# Reading a nanobody interface on an Lrp family regulator

A loop tyrosine, with a proline and two acidic residues just beyond it, is the landmark of this site on a DNA-binding Lrp family transcriptional regulator from Phyllobacterium. Our binder is a 115-residue nanobody. Nothing here is measured: all structures and binding effects are computational predictions.

Target sequence: MKPVFLQLQCAPGKTYEVAKTLFEREIVSELYSTSGEFDLLAKIYIPEDQDIGKFININVLDIAGIARSLTTLTFTAF

Starting nanobody: QVQLQESGGGLVQAGGSLRLSCAASGSVSSRGIITWYRQAPGKQREWVATMYANGVTYYASSVEGRFTLSRDNAKNTVYLQMNSLKPEDTAVYYCNLLRFGHEYWGQGTQVTVSS

Computed backbone of the complex, before any changes:
């Protein structure tokens, strides 16, 4: 499976709560707090032949406290 | 040292059932992302099903409704129940584990479905 990277902007004061929920769901392989416009960076492995947008919507974006998300697909690992 | 071991393959008539097992050994936990792949002779390896550590499951459209994943944490084992088998399901089935950035593969188990 190839990874997908997801950047999350969280509502003010909600970053820890969002991160805790993602961690407890055990759907991310790596999760970091970040500086800049986004608050969290997640590495997610999505099942092959699944709709990436639908998977993220169901497993991530229903979490209260997420304001925005940006999905980055990967093609080649060096 | 083998860290994943598949078992439960064999010969079965069309319409029959098999249950495959993927057992993790040593200090390796089956808590992670478990994926089954299959490969028929002369074909590319095909994704079959995935179970996430929290127990959520996804299936390829070709097997959805016929195959079911389950986990026994006490035995450190994941099962693939295969029902209503078709000749098209004939392949070597491989178990894969992704955990904390590490990837582990089993050796594969042959499933043969006769008509």
């Amino acid at each position: 499976m190839k990874p997908v990277f997801l950047q999350l902007q969280c509502a003010p004061g909600k970053t820890y709560e969002v991160a805790k929920t993602l961690f407890e769901r055990e759907i991310v392989s790596e999760l970091y707090s970040t500086s800049g416009e986004f608050d969290l960076l997640a590495k997610i492995y999505i099942p092959e032949d699944q709709d990436i947008g639908k998977f993220i919507n169901i497993n991530v974006l229903d979490i209260a406290g997420i304001a925005r998300s940006l999905t980055t697909l990967t093609f080649t690992a060096f | 040292q083998v860290q994943l071991q598949e078992s439960g393959g064999g010969l079965v008539q069309a319409g029959g059932s098999l249950r495959l097992s993927c057992a993790a050994s040593g200090s390796v936990s089956s808590r992670g992302i478990i994926t089954w792949y299959r490969q028929a002779p002369g074909k590319q390896r095909e994704w079959v099903a995935t179970m996430y550590a929290n127990g959520v499951t996804y299936y390829a459209s070709s097997v959805e409704g016929r195959f079911t994943l389950s986990r026994d944490n006490a035995k450190n084992t994941v099962y693939l129940q295969m029902n209503s088998l078709k000749p098209e399901d004939t392949a070597v089935y491989y178990c894969n584990l992704l955990r904390f950035g590490h990837e582990y593969w089993g050796q594969g188990t042959q499933v043969t479905v006769s008509s």

Numbering runs sequentially along each chain, not by an antibody scheme. Changes are always in the binder, and each candidate is built on and compared with the baseline, the best design so far.

## Candidate 1

The changes are p.Ala53Ser, p.Tyr58Trp and p.Tyr59Phe in CDR2, with p.Leu98Glu in CDR3. The starting design has no reliable docking position, so the old residues have no assignable contacts. Predicted binding is impaired relative to the baseline. The variant cannot be placed either, leaving no structural explanation.

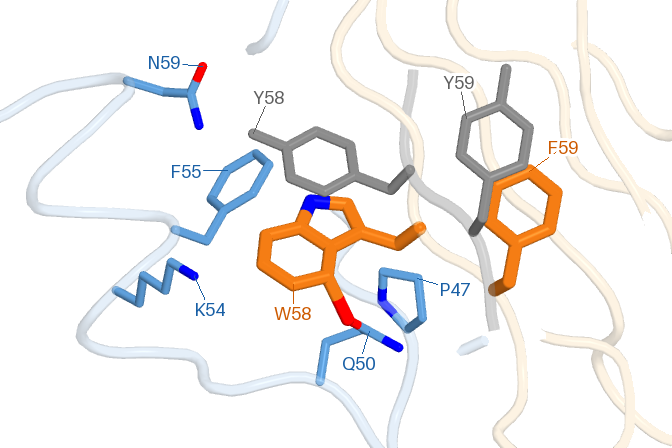
p.Tyr58Trp and p.Tyr59Phe near target Pro47, Gln50 and Phe55, with old side chains gray, new ones orange and target residues blue. Throughout, dashed lines are the polar contacts of just the one model drawn; some don't hold up in repeat predictions, and the text doesn't count them.

## Candidate 2

Still without a dependable pose, we take p.Ser29Phe in CDR1 and p.His102Asp in CDR3. The prediction is an improvement, and this becomes the baseline. The binder now docks, yet neither new residue touches the target consistently. An effect on loop shape is possible, but the contacts do not explain the gain.

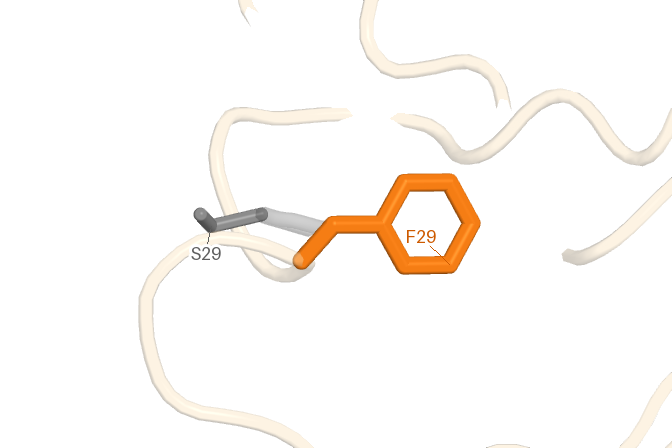
p.Ser29Phe, with no target residue close enough to draw.

## Candidate 3

This combines p.Thr35His in CDR1, p.Tyr58Leu and p.Leu98Asp. Thr35 grazes target Met1, Tyr58 rests against target Pro47, Gln50 and Phe55, and Leu98 lies on target Tyr45. The binder is predicted to bind far worse than the baseline and loses its defined pose. Removing an aromatic ring and placing a charge against a tyrosine face could both be costly, though we cannot apportion blame.

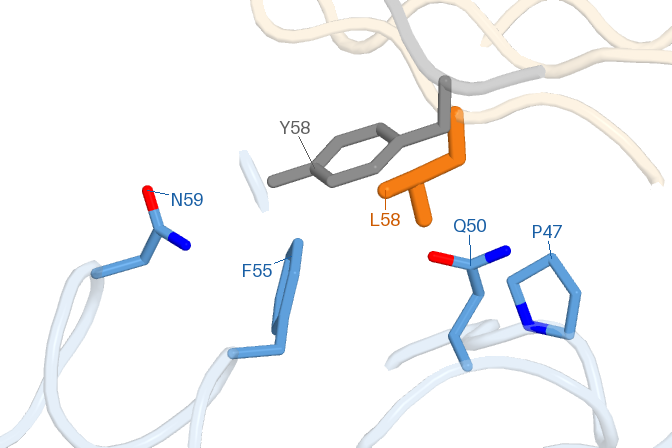
p.Tyr58Leu beside target Pro47, Gln50, Phe55 and Asn59.

## Candidate 4

In CDR3, p.Phe100Leu replaces a ring that only brushes target Ser29. The variant is expected to bind about as strongly as the baseline, which stays. Leu100 finds no lasting partner, suggesting the ring contributes little here.

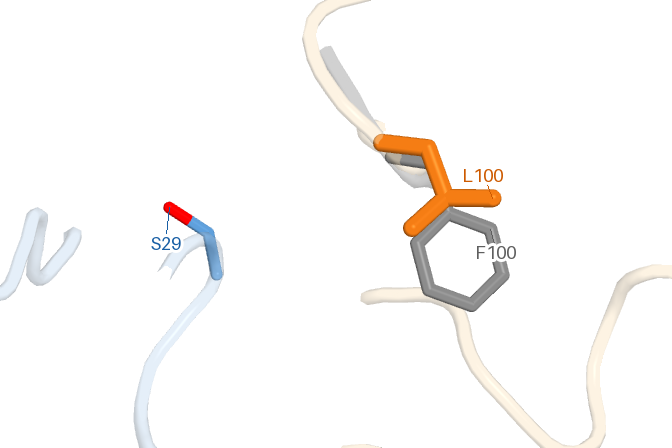
p.Phe100Leu near target Ser29.

## Candidate 5

Both p.Thr50Trp and p.Tyr52Leu lie in CDR2. Thr50 sits against target Met1, while Tyr52 hydrogen-bonds to the backbone of target Tyr45 and packs against Pro47 and Phe55. The pair seems to hurt predicted binding badly, and docking becomes uncertain. Leucine cannot supply that hydrogen bond, and tryptophan may crowd Met1.

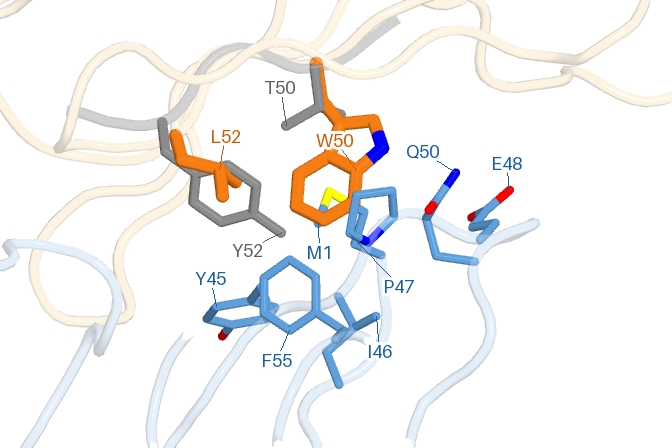
p.Tyr52Leu and p.Thr50Trp, overlaid on the earlier pose, near target Met1, Tyr45, Pro47 and Phe55.

## Candidate 6

Here come p.Arg31Trp in CDR1, p.Thr50Ile and p.Ala53Asn. Arg31 skims target Phe23 and Glu26, Thr50 meets target Met1, and Ala53 nestles against target Glu26. Modelled binding is severely impaired, with no trustworthy pose. Extra bulk or the loss of a positive charge near Glu26 might be responsible.

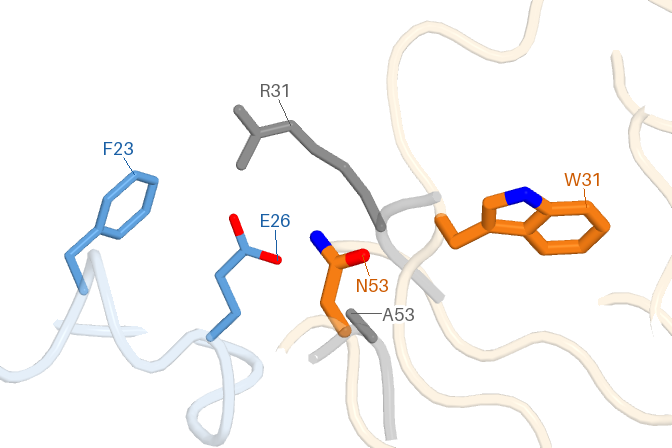
p.Ala53Asn and p.Arg31Trp beside target Phe23 and Glu26.

## Candidate 7

Now p.Arg31His accompanies p.Tyr58Trp. Arg31 lightly touches target Phe23 and Glu26, and Tyr58 covers target Pro47, Gln50 and Phe55. The prediction is a large regression, and the complex is no longer well defined. A larger ring may not fit Tyr58's place, but the loss of arginine confounds that reading.

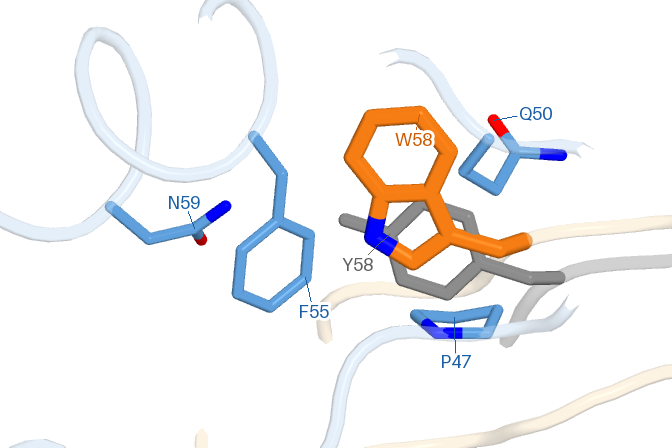
p.Tyr58Trp against target Pro47, Gln50, Phe55 and Asn59.

## Candidate 8

In CDR1, p.Ser30Arg replaces a serine in glancing contact with target Glu26. The binder is predicted to bind much like the baseline, so the change is not kept. Arg30 forms no persistent contact: a nearby opposite charge does not guarantee a salt bridge.

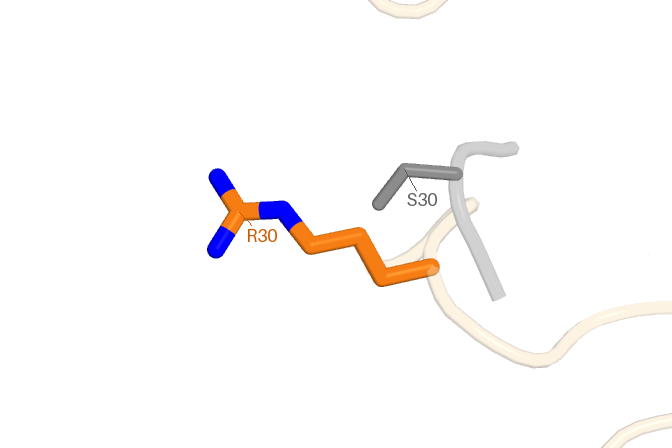
p.Ser30Arg, with no target residue within drawing range.

## Candidate 9

The lone change p.Tyr52Asp replaces the residue that bonds to target Tyr45's backbone and leans on Pro47 and Phe55. The variant is expected to bind far less strongly, and no convincing pose survives. This time the position is isolated. Aspartate probably fails because it is short, lacks the ring and brings charge to a largely nonpolar patch.

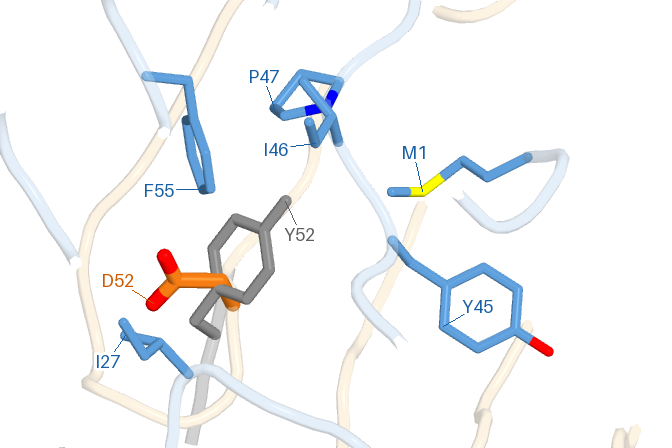
p.Tyr52Asp, superimposed on the earlier pose, near target Ile27, Tyr45, Pro47 and Phe55.

## Candidate 10

In CDR2, p.Val56Gln alters a residue with no regular target partner. It seems to help predicted binding and joins the baseline. Gln56 hydrogen-bonds to Asn59 on a target helix, probably because its longer side chain delivers an amide where valine offers only carbon.

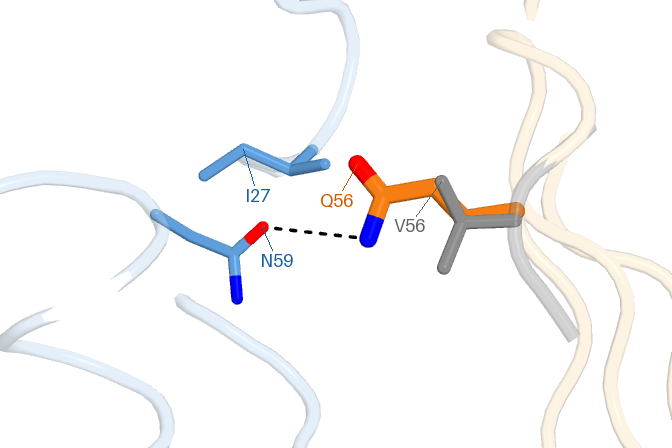
p.Val56Gln near target Ile27 and Asn59.

## Candidate 11

The changes are p.Ser30Lys, p.Thr50Gln, p.Asn54Gln and p.Gln56Thr. Ser30 now has no stable contact, and Thr50 touches target Met1. Asn54 in CDR2 hydrogen-bonds to target Arg25's backbone, and Gln56 to target Asn59.

Predicted binding is impaired, and the binder docks differently. Binder Gln50 bonds to target Gln50 and binder Gln54 to target Ile58's backbone, while Lys30 and Thr56 have no steady partners. The new hydrogen bonds apparently do not repay the loss of the old arrangement.

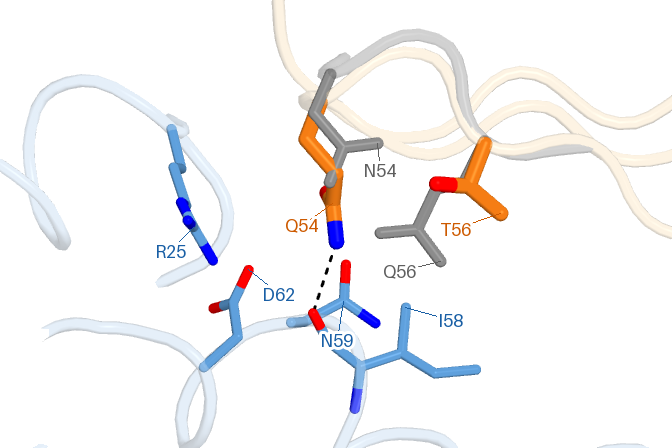
p.Asn54Gln and p.Gln56Thr near target Arg25, Ile58, Asn59 and Asp62, with the old binder laid onto the new pose.

## Candidate 12

This set is p.Asn54Ser, p.Gln56Val and, in CDR3, p.Arg99Tyr and p.Gly101Pro. Asn54 and Gln56 bond to target Arg25 and Asn59 respectively, Arg99 has no consistent contact, and Gly101 grazes target Ser29 and Glu30. The computed result is a steep regression without a reliable pose. Losing both amides is a plausible cause, and proline may also distort CDR3.

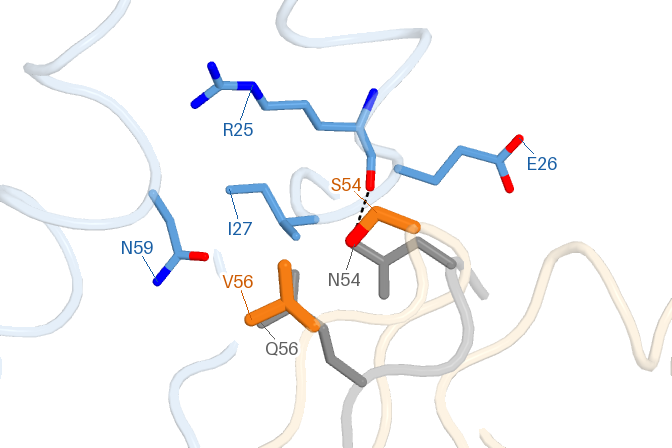
p.Asn54Ser and p.Gln56Val beside target Arg25, Glu26, Ile27 and Asn59.

## Candidate 13

Next are p.Ile33Leu in CDR1, p.Ala53Pro and p.Leu98Ile. Ile33 and Leu98 both press on target Tyr45, and Ala53 on target Glu26. The binder is predicted to bind better, so all three enter the baseline. Every new residue keeps its predecessor's partner. Different branching may fit Tyr45 more closely, or proline may steady CDR2.

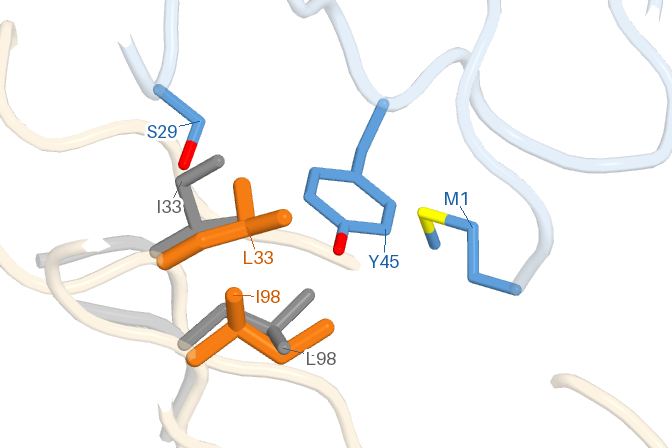
p.Ile33Leu and p.Leu98Ile near target Met1, Ser29 and Tyr45.

## Candidate 14

Here p.Gly32Ser in CDR1 joins p.Thr50Val. Gly32 has no steady contact, and Thr50 lies against target Met1. The variant is expected to bind more strongly and becomes the baseline.

Val50 reaches target Pro47 as well as Met1, while Ser32 remains unpartnered. Elsewhere, binder Arg31 gains packing against target Glu26, and framework Trp47 against target Met1. Exchanging a hydroxyl for a methyl at nearly constant size plausibly suits this nonpolar spot, though Ser32 may contribute indirectly.

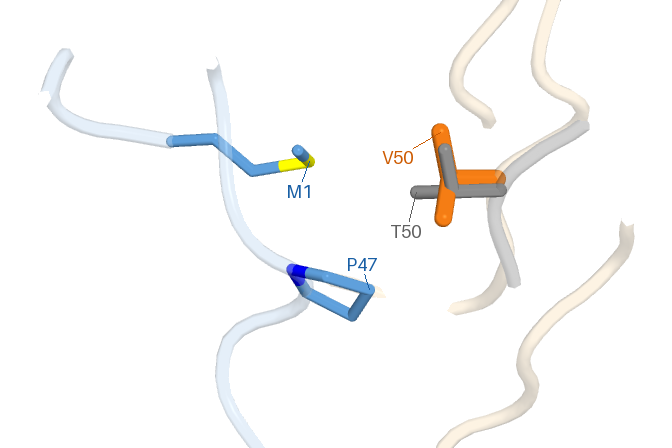
p.Thr50Val beside target Met1 and Pro47.

## Candidate 15

We combine p.Ser30Arg, p.Arg99Phe, p.Phe100Leu and p.Gly101Ser. Ser30 and Arg99 lack lasting contacts, Phe100 brushes target Ser29 and Glu30, and Gly101 skims target Glu30. Together they seem to help predicted binding, and all are carried forward.

Arg30 forms a salt bridge with target Glu26, while binder Arg31 loses its own bridge and packing there. Leu100 settles against target Glu30, Ser101 lightly touches target Glu30 and Lys43, and Phe99 has no steady partner. Arg30 and Leu100 were each neutral on an earlier baseline, so either their value depends on context or the other changes supply the gain.

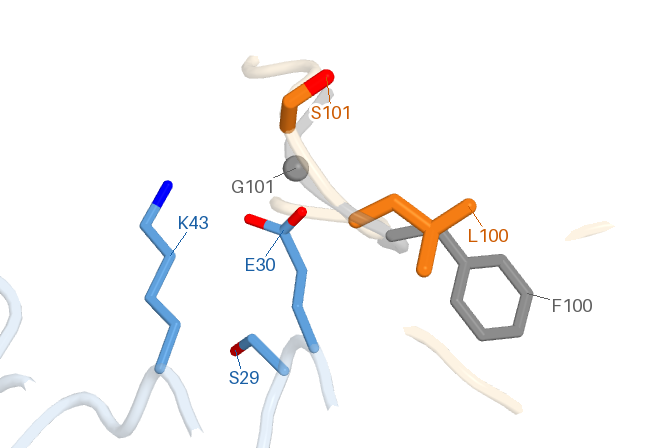
p.Phe100Leu and p.Gly101Ser near target Ser29, Glu30 and Lys43.

## Candidate 16

The changes are p.Thr35Val, p.Gln56Tyr, p.Ile98Tyr and p.Ser101Arg. Thr35 grazes target Met1, Gln56 bonds to target Asn59, Ile98 rests on target Tyr45, and Ser101 skims target Glu30 and Lys43. Modelled binding is greatly impaired, so the baseline stands.

Val35 packs against target Met1, and Tyr98 bonds to Met1's backbone while staying on target Tyr45. However, Tyr56 merely brushes target Ile27 and Asn59, and Arg101 scarcely reaches target Glu30. The lost Asn59 bond and added bulk may outweigh the new contacts.

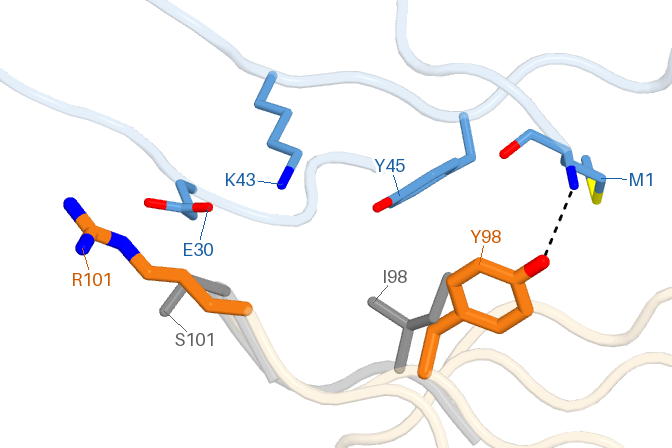
p.Ile98Tyr and p.Ser101Arg near target Met1, Glu30, Lys43 and Tyr45.

## What this target wants

The best design is candidate 15, which accumulates the changes from candidates 2, 10, 13, 14 and 15. It has a confidently modelled interface and is predicted to bind far better than the start.

Final nanobody: QVQLQESGGGLVQAGGSLRLSCAASGSVFRRSLITWYRQAPGKQREWVAVMYPNGQTYYASSVEGRFTLSRDNAKNTVYLQMNSLKPEDTAVYYCNLIFLSDEYWGQGTQVTVSS

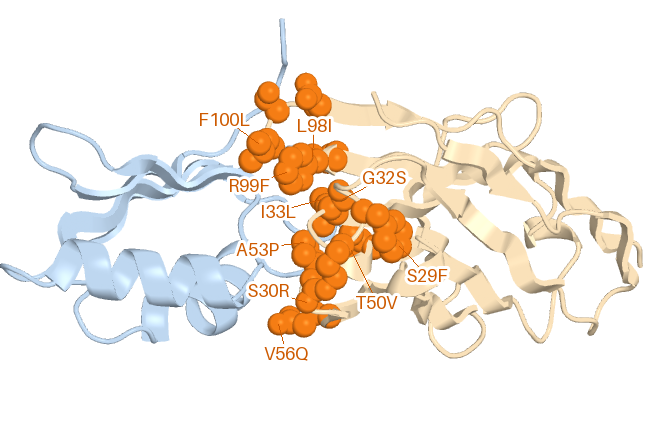
The final complex, with the target pale blue, the binder pale orange and side chains differing from the start as orange spheres.

The predictions favor a core of binder tyrosines. Tyr52 packs against target Ile27, Pro47 and Phe55 and bonds to Tyr45's backbone, while Tyr58 covers target Pro47, Gln50 and Phe55. Modest aliphatic side chains complete the packing: Leu33 and Ile98 on target Tyr45, Val50 on target Met1 and Pro47, and Leu100 on target Glu30.

The framework participates too. Binder Trp47 lies against target Met1, Pro47, Glu48 and Asp49, Tyr37 bonds to target Met1's backbone, and Ser61's backbone bonds to target Asp49.

Around this core, the models favor polar groups with the appropriate reach: Asn54 for the backbone of target Arg25 and Glu26, Gln56 for target Asn59, and a CDR1 arginine for target Glu26.

They argue against replacing Tyr52 and, less directly, against replacing Tyr58, putting acids or a large ring at binder position 98, enlarging position 50, or giving up the amides at 54 and 56. Only the changes to Asp52 and Gln56 show a predicted effect in isolation, so the other preferences remain inferences from combinations and contacts.